Scientist: The target is a TIR domain from Firmicutes bacterium CAG:582: MKERYVIEFYNHTKKDFDDVWNIEHDYLEPETISSVEQVMIWDRKNRDIHIFVRDAIFDCVVGEMTLLPLTDKQFTDFMKNELSDTELNYKSLESYEDNNTYNLLISAVAVDKKYRDDKLVLSYLLKGINKKINDLMNRGIKFKNMCAEGQTLDGQKFIKNFLNLKEKCITKEGYKLYSFDDEKDFFKWYKKFPVYIEEYDRRKS

The starting binder is a nanobody, numbered sequentially along its chain: QVQLVESGGGLVQVGGSLRLSCVVSGSFFYLYVVGWYRQAPGKRREMVADINMFETTDYAGSVKGRFTISRDNAKKTSYLQMNNVKPEDTGVYYCRLSMFTDYWGQGTQVTVSS

Computed backbone of the complex, before any changes:
């Protein structure tokens, strides 16, 4: 039996990015949404940043997560509200190099409205993050911290509950900035992730 | 549909212990934040403790060190262990499941007597 939902890490099309753009416009402030052109430039620079969930029956992307590697300076500037992800371009966005250490910015998480209540798309996105981070670490990439901006209540709930990040400050716009307290928290978060995803997979079978 | 049933409430003496349980029906229990809230007469419902899918916990200052929240994903159950209870712990205790939409139980009464 073919799976209805497919996690996709690579070979994204412009239509896929258009689907994501439309999902993000359903509930994010327009000035915080990167253009399709911008995210395709990011994808060209670093193919390891976009995670999509496809509904294979309707052949459309219905969920997405975007993970941007940050240098220590970029991480510090983001947490001071002196850098936004929309300011990252082809030159300033990092590519992964073996044995280098990065911080992760979770710059976007979105699930199509029609798919939010069944939890299944969310479960695939969480599995996707876990697999992507695991695959990067197996390539020799190291991570020390993670950050995100929570603009909406749902975004804040996602960040706190599924990324296990701590609120650090509030911007003038009222958005909350989150990170781990230290790198030990990243390791704790990562280490516990597969246990809960494994339980989900057993129940599905 | 998600349903929550609290149990374990009752009368307990000051300094005593009580264990509340919240049994959940429905799929994907492990994804939810489970919370315990309480409401004393004439007061607003307040957060007591919560626990997320990573078993990271948070406690109200008034109960920290005395209460312990836990979860058993296989049994779809959360526990609130209440130790060294005080008169101000009296109230109706509610279980809450939260992801984006909140689900609440009907509550269980805890009464601390001197």
């Amino acid at each position: 039996m073919k799976e209805r939902y497919v996690i996709e890490f690579y070979n994204h099309t412009k239509k896929d990015f258009d689907d994501v753009w439309n999902i993000e416009h359903d509930y994010l402030e327009p000035e915080t949404i990167s253009s399709v052109e911008q995210v395709m430039i990011w994808d060209r620079k670093n193919r390891d940043i976009h995670i999509f969930v496809r509904d294979a029956i309707f052949d459309c992307v219905v969920g997405e997560m975007t993970l941007l590697p940050l240098t220590d300076k970029q991480f510090t500037d983001f947490m001071k509200n002196e850098l936004s992800d929309t300011e990252l371009n082809y030159k300033s966005l990092e590519s992964y190099e073996d044995n280098n250490t990065y911080n992760l910015l979770i710059s976007a998480v979105a699930v199509d409205k029609k798919y939010r209540d069944d939890k299944l798309v969310l479960s695939y996105l969480l599995k996707g993050i876990n697999k992507k981070i695991n695959d990067l670490m197996n390539r020799g990439i190291k991570f020390k911290n993670m950050c995100a901006e929570g603009q909406t209540l749902d975004g804040q709930k996602f960040i706190k509950n599924f990324l296990n990040l701590k609120e650090k400050c509030i911007t003038k716009e009222g958005y909350k900035l989150y990170s781990f307290d230290d790198e030990k928290d990243f390791f704790k978060w990562y280490k516990k992730f597969p246990v809960y995803i494994e339980e989900y997979d057993r129940r599905k079978s | 549909q998600v349903q929550l049933v609290e149990s374990g409430g009752g009368l307990v003496q000051v300094g005593g212990s009580l264990r509340l349980s919240c049994v959940v029906s429905g799929s994907f229990f492990y994804l939810y934040v489970v919370g315990w809230y309480r409401q004393a007469p004439g007061k607003r419902r307040e957060m007591v403790a919560d626990i997320n899918m990573f078993e990271t916990t948070d406690y109200a200052g008034s109960v920290k060190g005395r209460f312990t929240i836990s979860r058993d994903n296989a049994k779809k159950t959360s526990y609130l262990q209440m130790n060294n209870v005080k008169p101000e712990d009296t109230g109706v205790y509610y279980c809450r499941l939260s992801m984006f939409t909140d689900y609440w139980g009907q509550g269980t009464q805890v009464t601390v007597s001197s």

What is the site like?

Colleague: It is mostly helical. The target offers hydrophobic side chains, including Leu122, Phe162, Phe193 and Tyr196, amid Lys119, Lys157, Lys160 and Lys192. All structures and outcomes here are computed predictions, not laboratory measurements.

Scientist: The first round is Leu31Phe in CDR1, where leucine rests against target Lys119 and Phe162. How would it fare?

Colleague: Likely worse than the starting sequence. The ring keeps target Phe162 and reaches Leu126 but leaves Lys119, suggesting a poorer fit for the larger side chain.

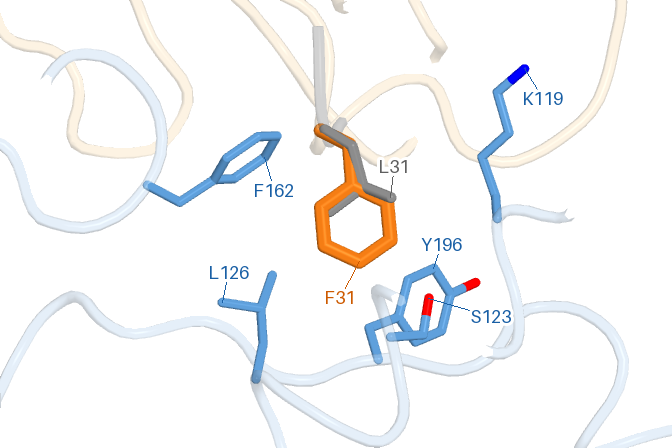
Leu31Phe near target Lys119, Leu126 and Phe162, with the old side chain gray, the new one orange and target residues blue. These views use one predicted model apiece and draw its polar contacts as dashes; only those that persist from model to model count as bonds in the text.

Scientist: In CDR2, Phe54 contacts target Phe162, Asn164, Trp189, Lys192 and Phe193, with a backbone hydrogen bond to Lys192. Would Phe54Lys make the complex more or less stable?

Colleague: Much less stable, by prediction. No reliable binding arrangement emerges, plausibly because a positive charge suits neither the aromatic patch nor target Lys192.

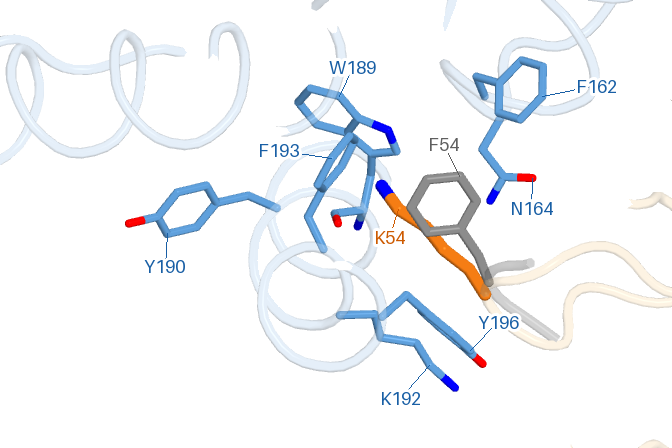
Phe54Lys overlaid on the parent's pose, near target Trp189, Lys192 and Phe193.

Scientist: Tyr32 in CDR1 only grazes target Lys119. Does Tyr32Ile improve binding?

Colleague: No, predicted binding worsens. Isoleucine makes no lasting contact, and neighbors shift: binder Leu31 trades target Phe162 for Ser123, while one salt bridge breaks and another forms. Tyrosine may help shape the loop.

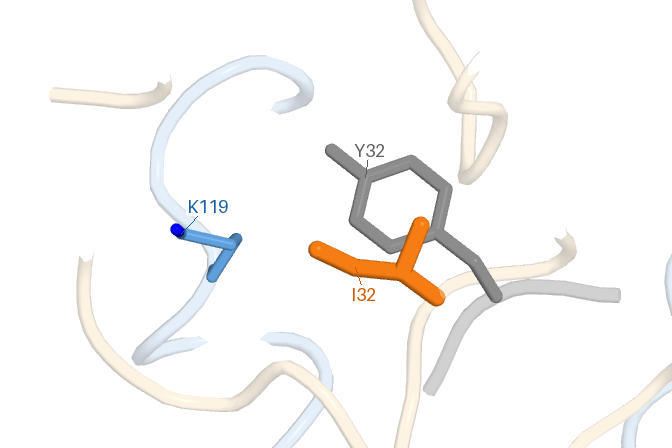
Tyr32Ile beside target Lys119.

Scientist: Consider Phe100Arg in CDR3, where the ring lies against target Asp154. Does it raise, lower or preserve binding?

Colleague: It lowers predicted binding sharply, leaving no dependable pose. Arginine might have paired with the aspartate, but nearby target Arg116 and Lys157 probably discourage it, and the ring's packing is forfeited.

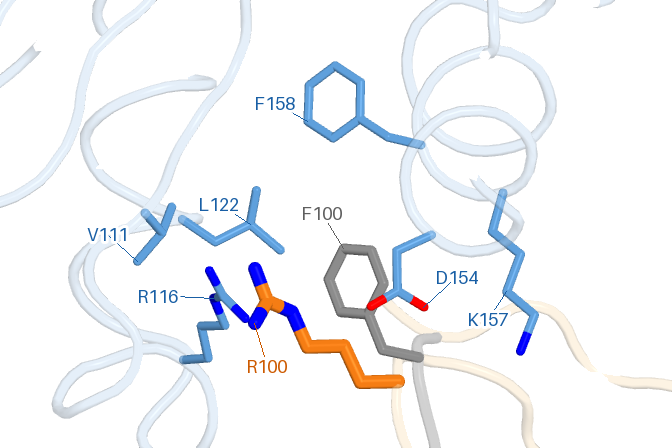
Phe100Arg overlaid on the parent's pose, near target Arg116, Asp154 and Lys157.

Scientist: Is Phe54Leu, in that aromatic patch by target Lys192, tolerated without loss of affinity?

Colleague: Yes, and predicted affinity even improves, so this becomes the parent sequence. Leucine keeps the backbone bond and touches target Asn164, Phe193 and Tyr196. Binder Glu55 loses its salt bridge to target Lys192, but binder Leu31 and Asn52 gain hydrogen bonds to target Asn161. A smaller hydrophobic group may let the loops settle better.

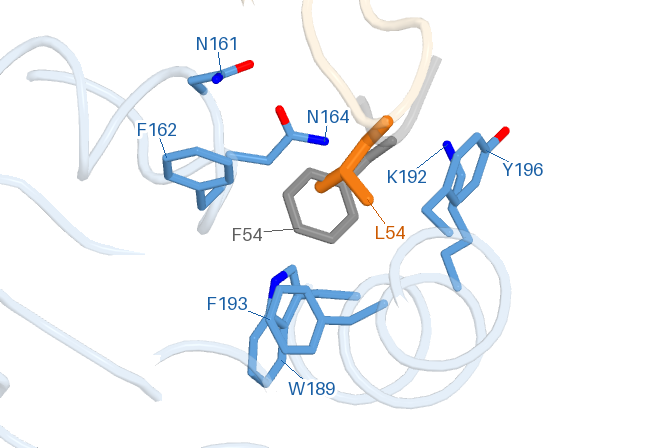
Phe54Leu among target Asn164, Lys192, Phe193 and Tyr196.

Scientist: Leu31 now has that backbone bond, besides touching target Lys119 and Phe162. Leu31Tyr: keep or toss?

Colleague: Toss; predicted binding is far worse, with no convincing pose. Both aromatics fare worse than leucine, suggesting limited room.

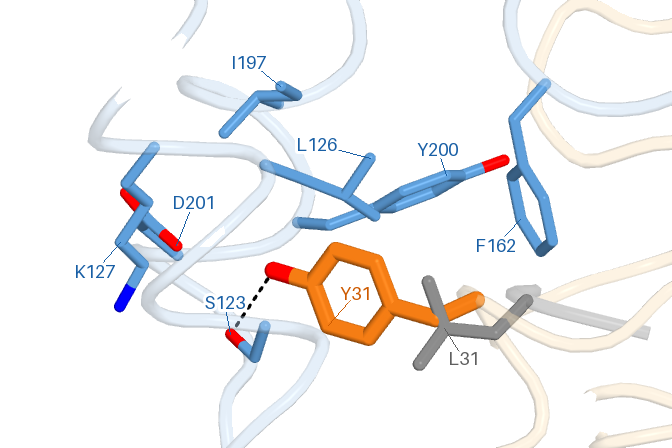
Leu31Tyr near target Ser123, Leu126 and Phe162.

Scientist: Tyr30 in CDR1 leans on target Tyr200. How would Tyr30Lys compare with the parent sequence?

Colleague: Likely far worse. Lysine just brushes target Tyr196, and binder Leu31 and Met53 lose their backbone bonds to target Asn161. The contact between rings may steady the surrounding interface.

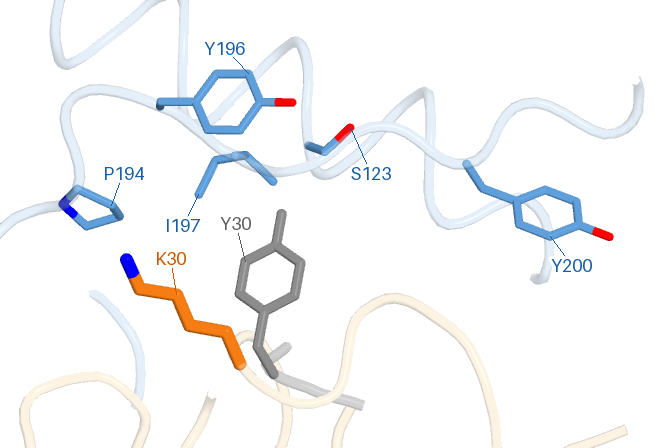
Tyr30Lys near target Tyr196 and Tyr200.

Scientist: Asn52 in CDR2 hydrogen-bonds to target Asn164 and the backbone of Lys160 and Asn161. What does Asn52Asp do to the complex's stability?

Colleague: The modelled complex is much less stable, without a trustworthy pose. Aspartate has a similar shape but cannot donate side-chain hydrogen bonds, which backbone carbonyls would need.

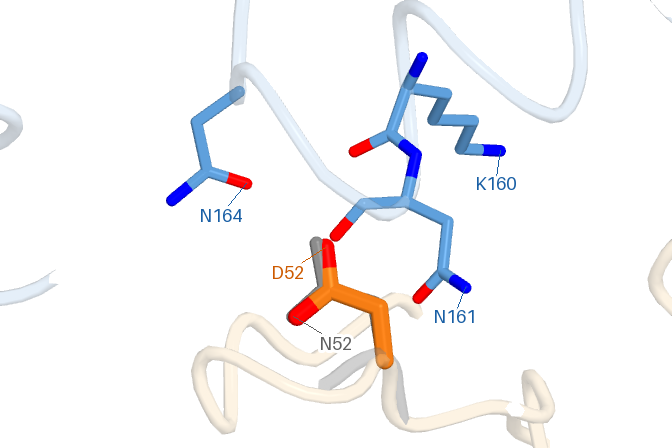
Asn52Asp overlaid on the parent's pose, near target Lys160, Asn161 and Asn164.

Scientist: Glu55 in CDR2 sits against target Tyr196. Does Glu55Gly help binding?

Colleague: No, it is expected to weaken it. Glycine holds no contact, and binder Leu31 leaves target Lys119, though binder Tyr30 picks up Ile197. Lost packing and a looser loop could both contribute.

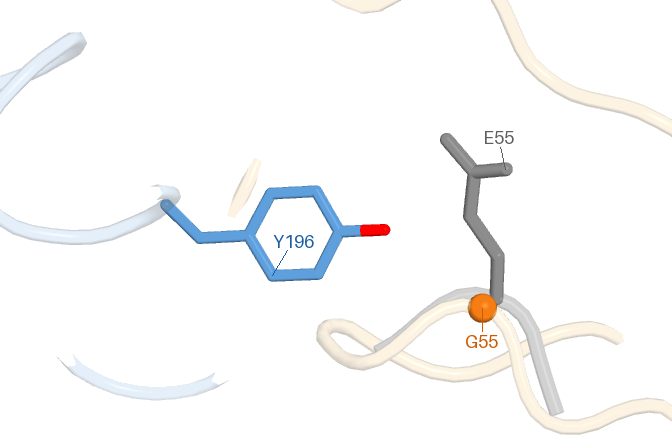
Glu55Gly beside target Tyr196.

Scientist: Ser98 in CDR3 hydrogen-bonds to target Lys157. Does Ser98Arg raise, lower or preserve binding?

Colleague: It lowers it, in the prediction. Arginine finds no stable partner, and binder Leu54 loses target Tyr196. A long cation presumably sits poorly beside a lysine that a small hydroxyl could engage.

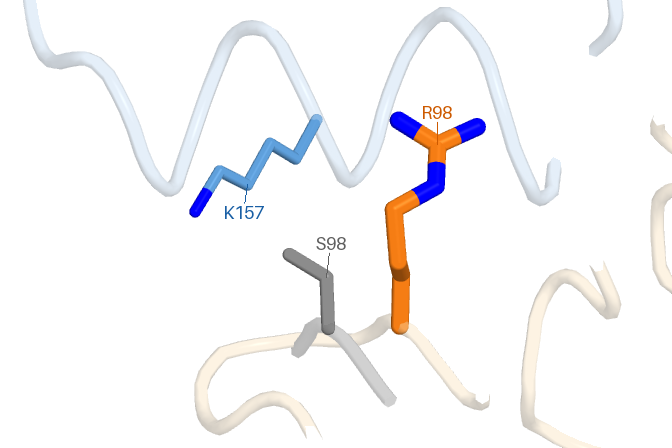
Ser98Arg beside target Lys157.

Scientist: Leu54 touches target Asn164, Phe193 and Tyr196 and bonds through its backbone to Lys192. Is Leu54Thr tolerated?

Colleague: No, much of the predicted affinity is lost. Threonine hydrogen-bonds to target Asn164 and touches Lys192 but leaves both aromatics, while binder Leu31, Asn52 and Met53 each lose a hydrogen bond. It seems too short and polar for this patch.

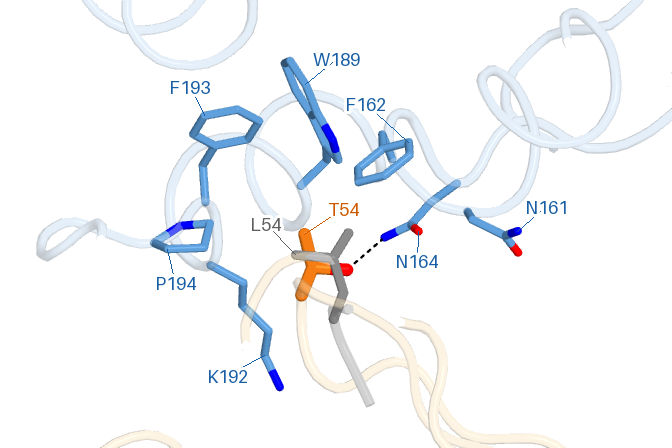
Leu54Thr near target Asn164, Lys192 and Phe193.

Scientist: Thr101 in CDR3 hydrogen-bonds to target Asp117. Keep or toss Thr101Ser?

Colleague: Either; predicted binding is about the same, and the parent sequence stays. Serine makes the same bond, so the methyl group appears dispensable.

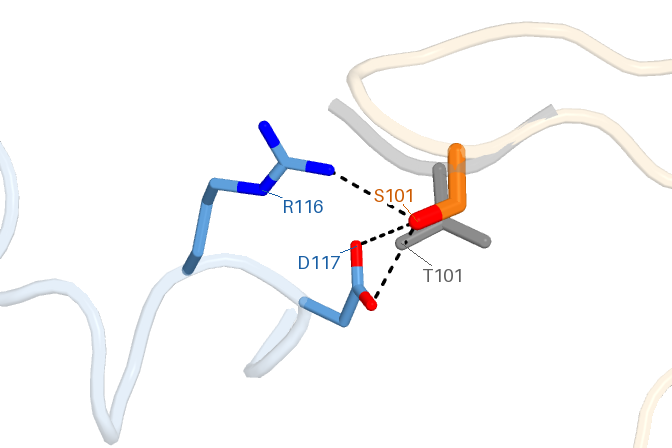
Thr101Ser near target Arg116 and Asp117.

Scientist: Met53 in CDR2 nestles among target Phe162, Phe193, Tyr196 and Ile197, its backbone bonded to Asn161. How would Met53Tyr fare?

Colleague: Likely far worse than the parent sequence. Tyrosine touches and hydrogen-bonds to target Phe162 but loses the other partners, and a new salt bridge from binder Asp50 to target Lys160 does not compensate. A rigid ring probably cannot follow the pocket as methionine does.

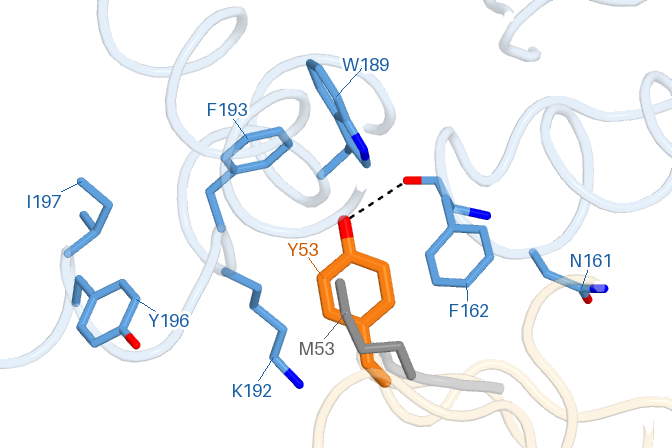
Met53Tyr among target Phe162, Phe193, Tyr196 and Ile197.

Scientist: Val33 in CDR1 touches target Asn161. With Val33Ile, is the complex more or less stable?

Colleague: More stable, as modelled, and the substitution joins Phe54Leu in the parent sequence. Isoleucine keeps target Asn161 and reaches Lys157, so the extra carbon probably fills a small gap. Binder Phe28 and Leu31 gain target Ser123, although Leu31 leaves Lys119 and binder Asn52 gives up one hydrogen bond.

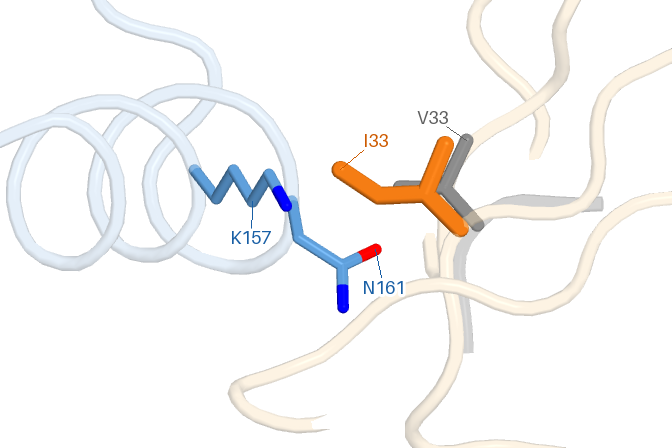
Val33Ile beside target Lys157 and Asn161.

Scientist: Tyr32 now rests on target Lys119. Does Tyr32Trp improve binding?

Colleague: No, predicted binding is much worse. Tryptophan still touches that lysine, but binder Met99 loses its backbone bond to it. The contacts hardly explain so large a drop; with isoleucine also worse, tyrosine's particular shape may matter.

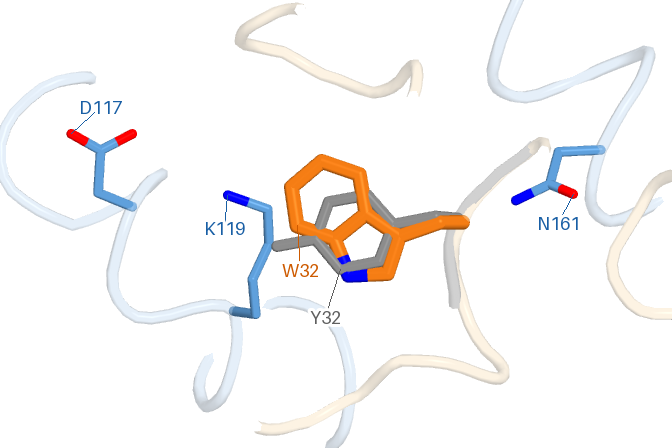
Tyr32Trp near target Asp117 and Lys119.

Scientist: Phe100 now contacts target Val111, Arg116, Lys119, Leu122 and Asp154. Which way does Phe100Asn move binding?

Colleague: Steeply down, by prediction. Asparagine only hydrogen-bonds to target Asp154, and binder Ile33 and Met99 lose target Lys157. As with arginine, a polar group seems unable to replace broad hydrophobic packing.

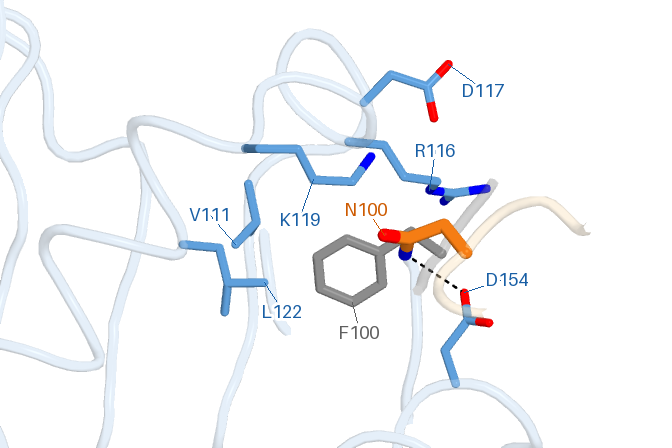
Phe100Asn near target Val111, Leu122 and Asp154.

Scientist: Asp50 in CDR2 forms a salt bridge with target Lys160. Is Asp50Gly tolerated without losing affinity?

Colleague: No, predicted affinity falls. Glycine has no lasting contact, and binder Met99 slips off target Leu122. Losing the charge pair is the simplest explanation.

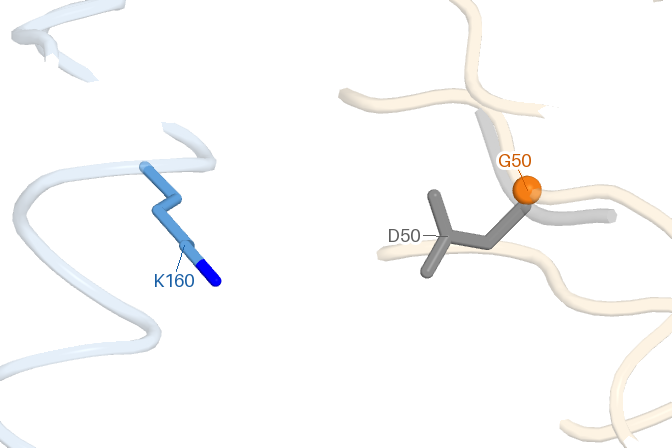
Asp50Gly beside target Lys160.

Scientist: Leu54 now lies against target Asn164, Lys192 and Tyr196, still with its backbone bond. Leu54Pro: keep or toss?

Colleague: Toss; expected binding is far worse, and no credible pose forms. Proline lacks leucine's reach and a backbone NH, and may distort the loop.

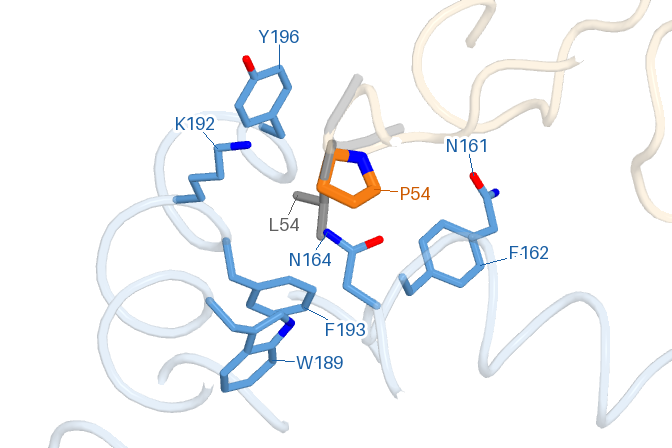
Leu54Pro overlaid on the parent's pose, near target Asn164, Lys192 and Tyr196.

Scientist: Which design comes out best overall?

Colleague: The one carrying Val33Ile and Phe54Leu. It is predicted to bind far better than the start, with a confidently modelled interface: QVQLVESGGGLVQVGGSLRLSCVVSGSFFYLYIVGWYRQAPGKRREMVADINMLETTDYAGSVKGRFTISRDNAKKTSYLQMNNVKPEDTGVYYCRLSMFTDYWGQGTQVTVSS

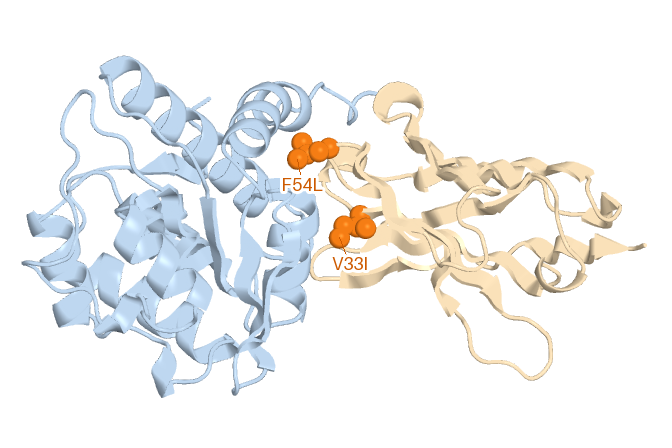
The final complex, with the target pale blue, the binder pale orange and the side chains that differ from the start as orange spheres.

Scientist: So what does this target want from a binder?

Colleague: The predictions favor hydrophobic side chains of closely matched size. On the binder, that means Met53 and Leu54 against the target's aromatic patch around Phe193 and Tyr196, Leu31 against Phe162, Ile33 by Lys157 and Asn161, and Phe100 against Val111 and Leu122. Tyrosine is preferred to the alternatives tried at binder positions 30 and 32.

They also favor specific polar partners: binder Asn52 for target Asn164 and the nearby backbone, Asp50 for Lys160, Ser98 for Lys157, Glu55 for Tyr196, and threonine or serine at 101 for Asp117.

They disfavor added positive charge at this lysine-rich site, aromatic rings at binder positions 31 and 53, polar replacements at 54 and 100, proline at 54, and trimming 50 or 55 to glycine.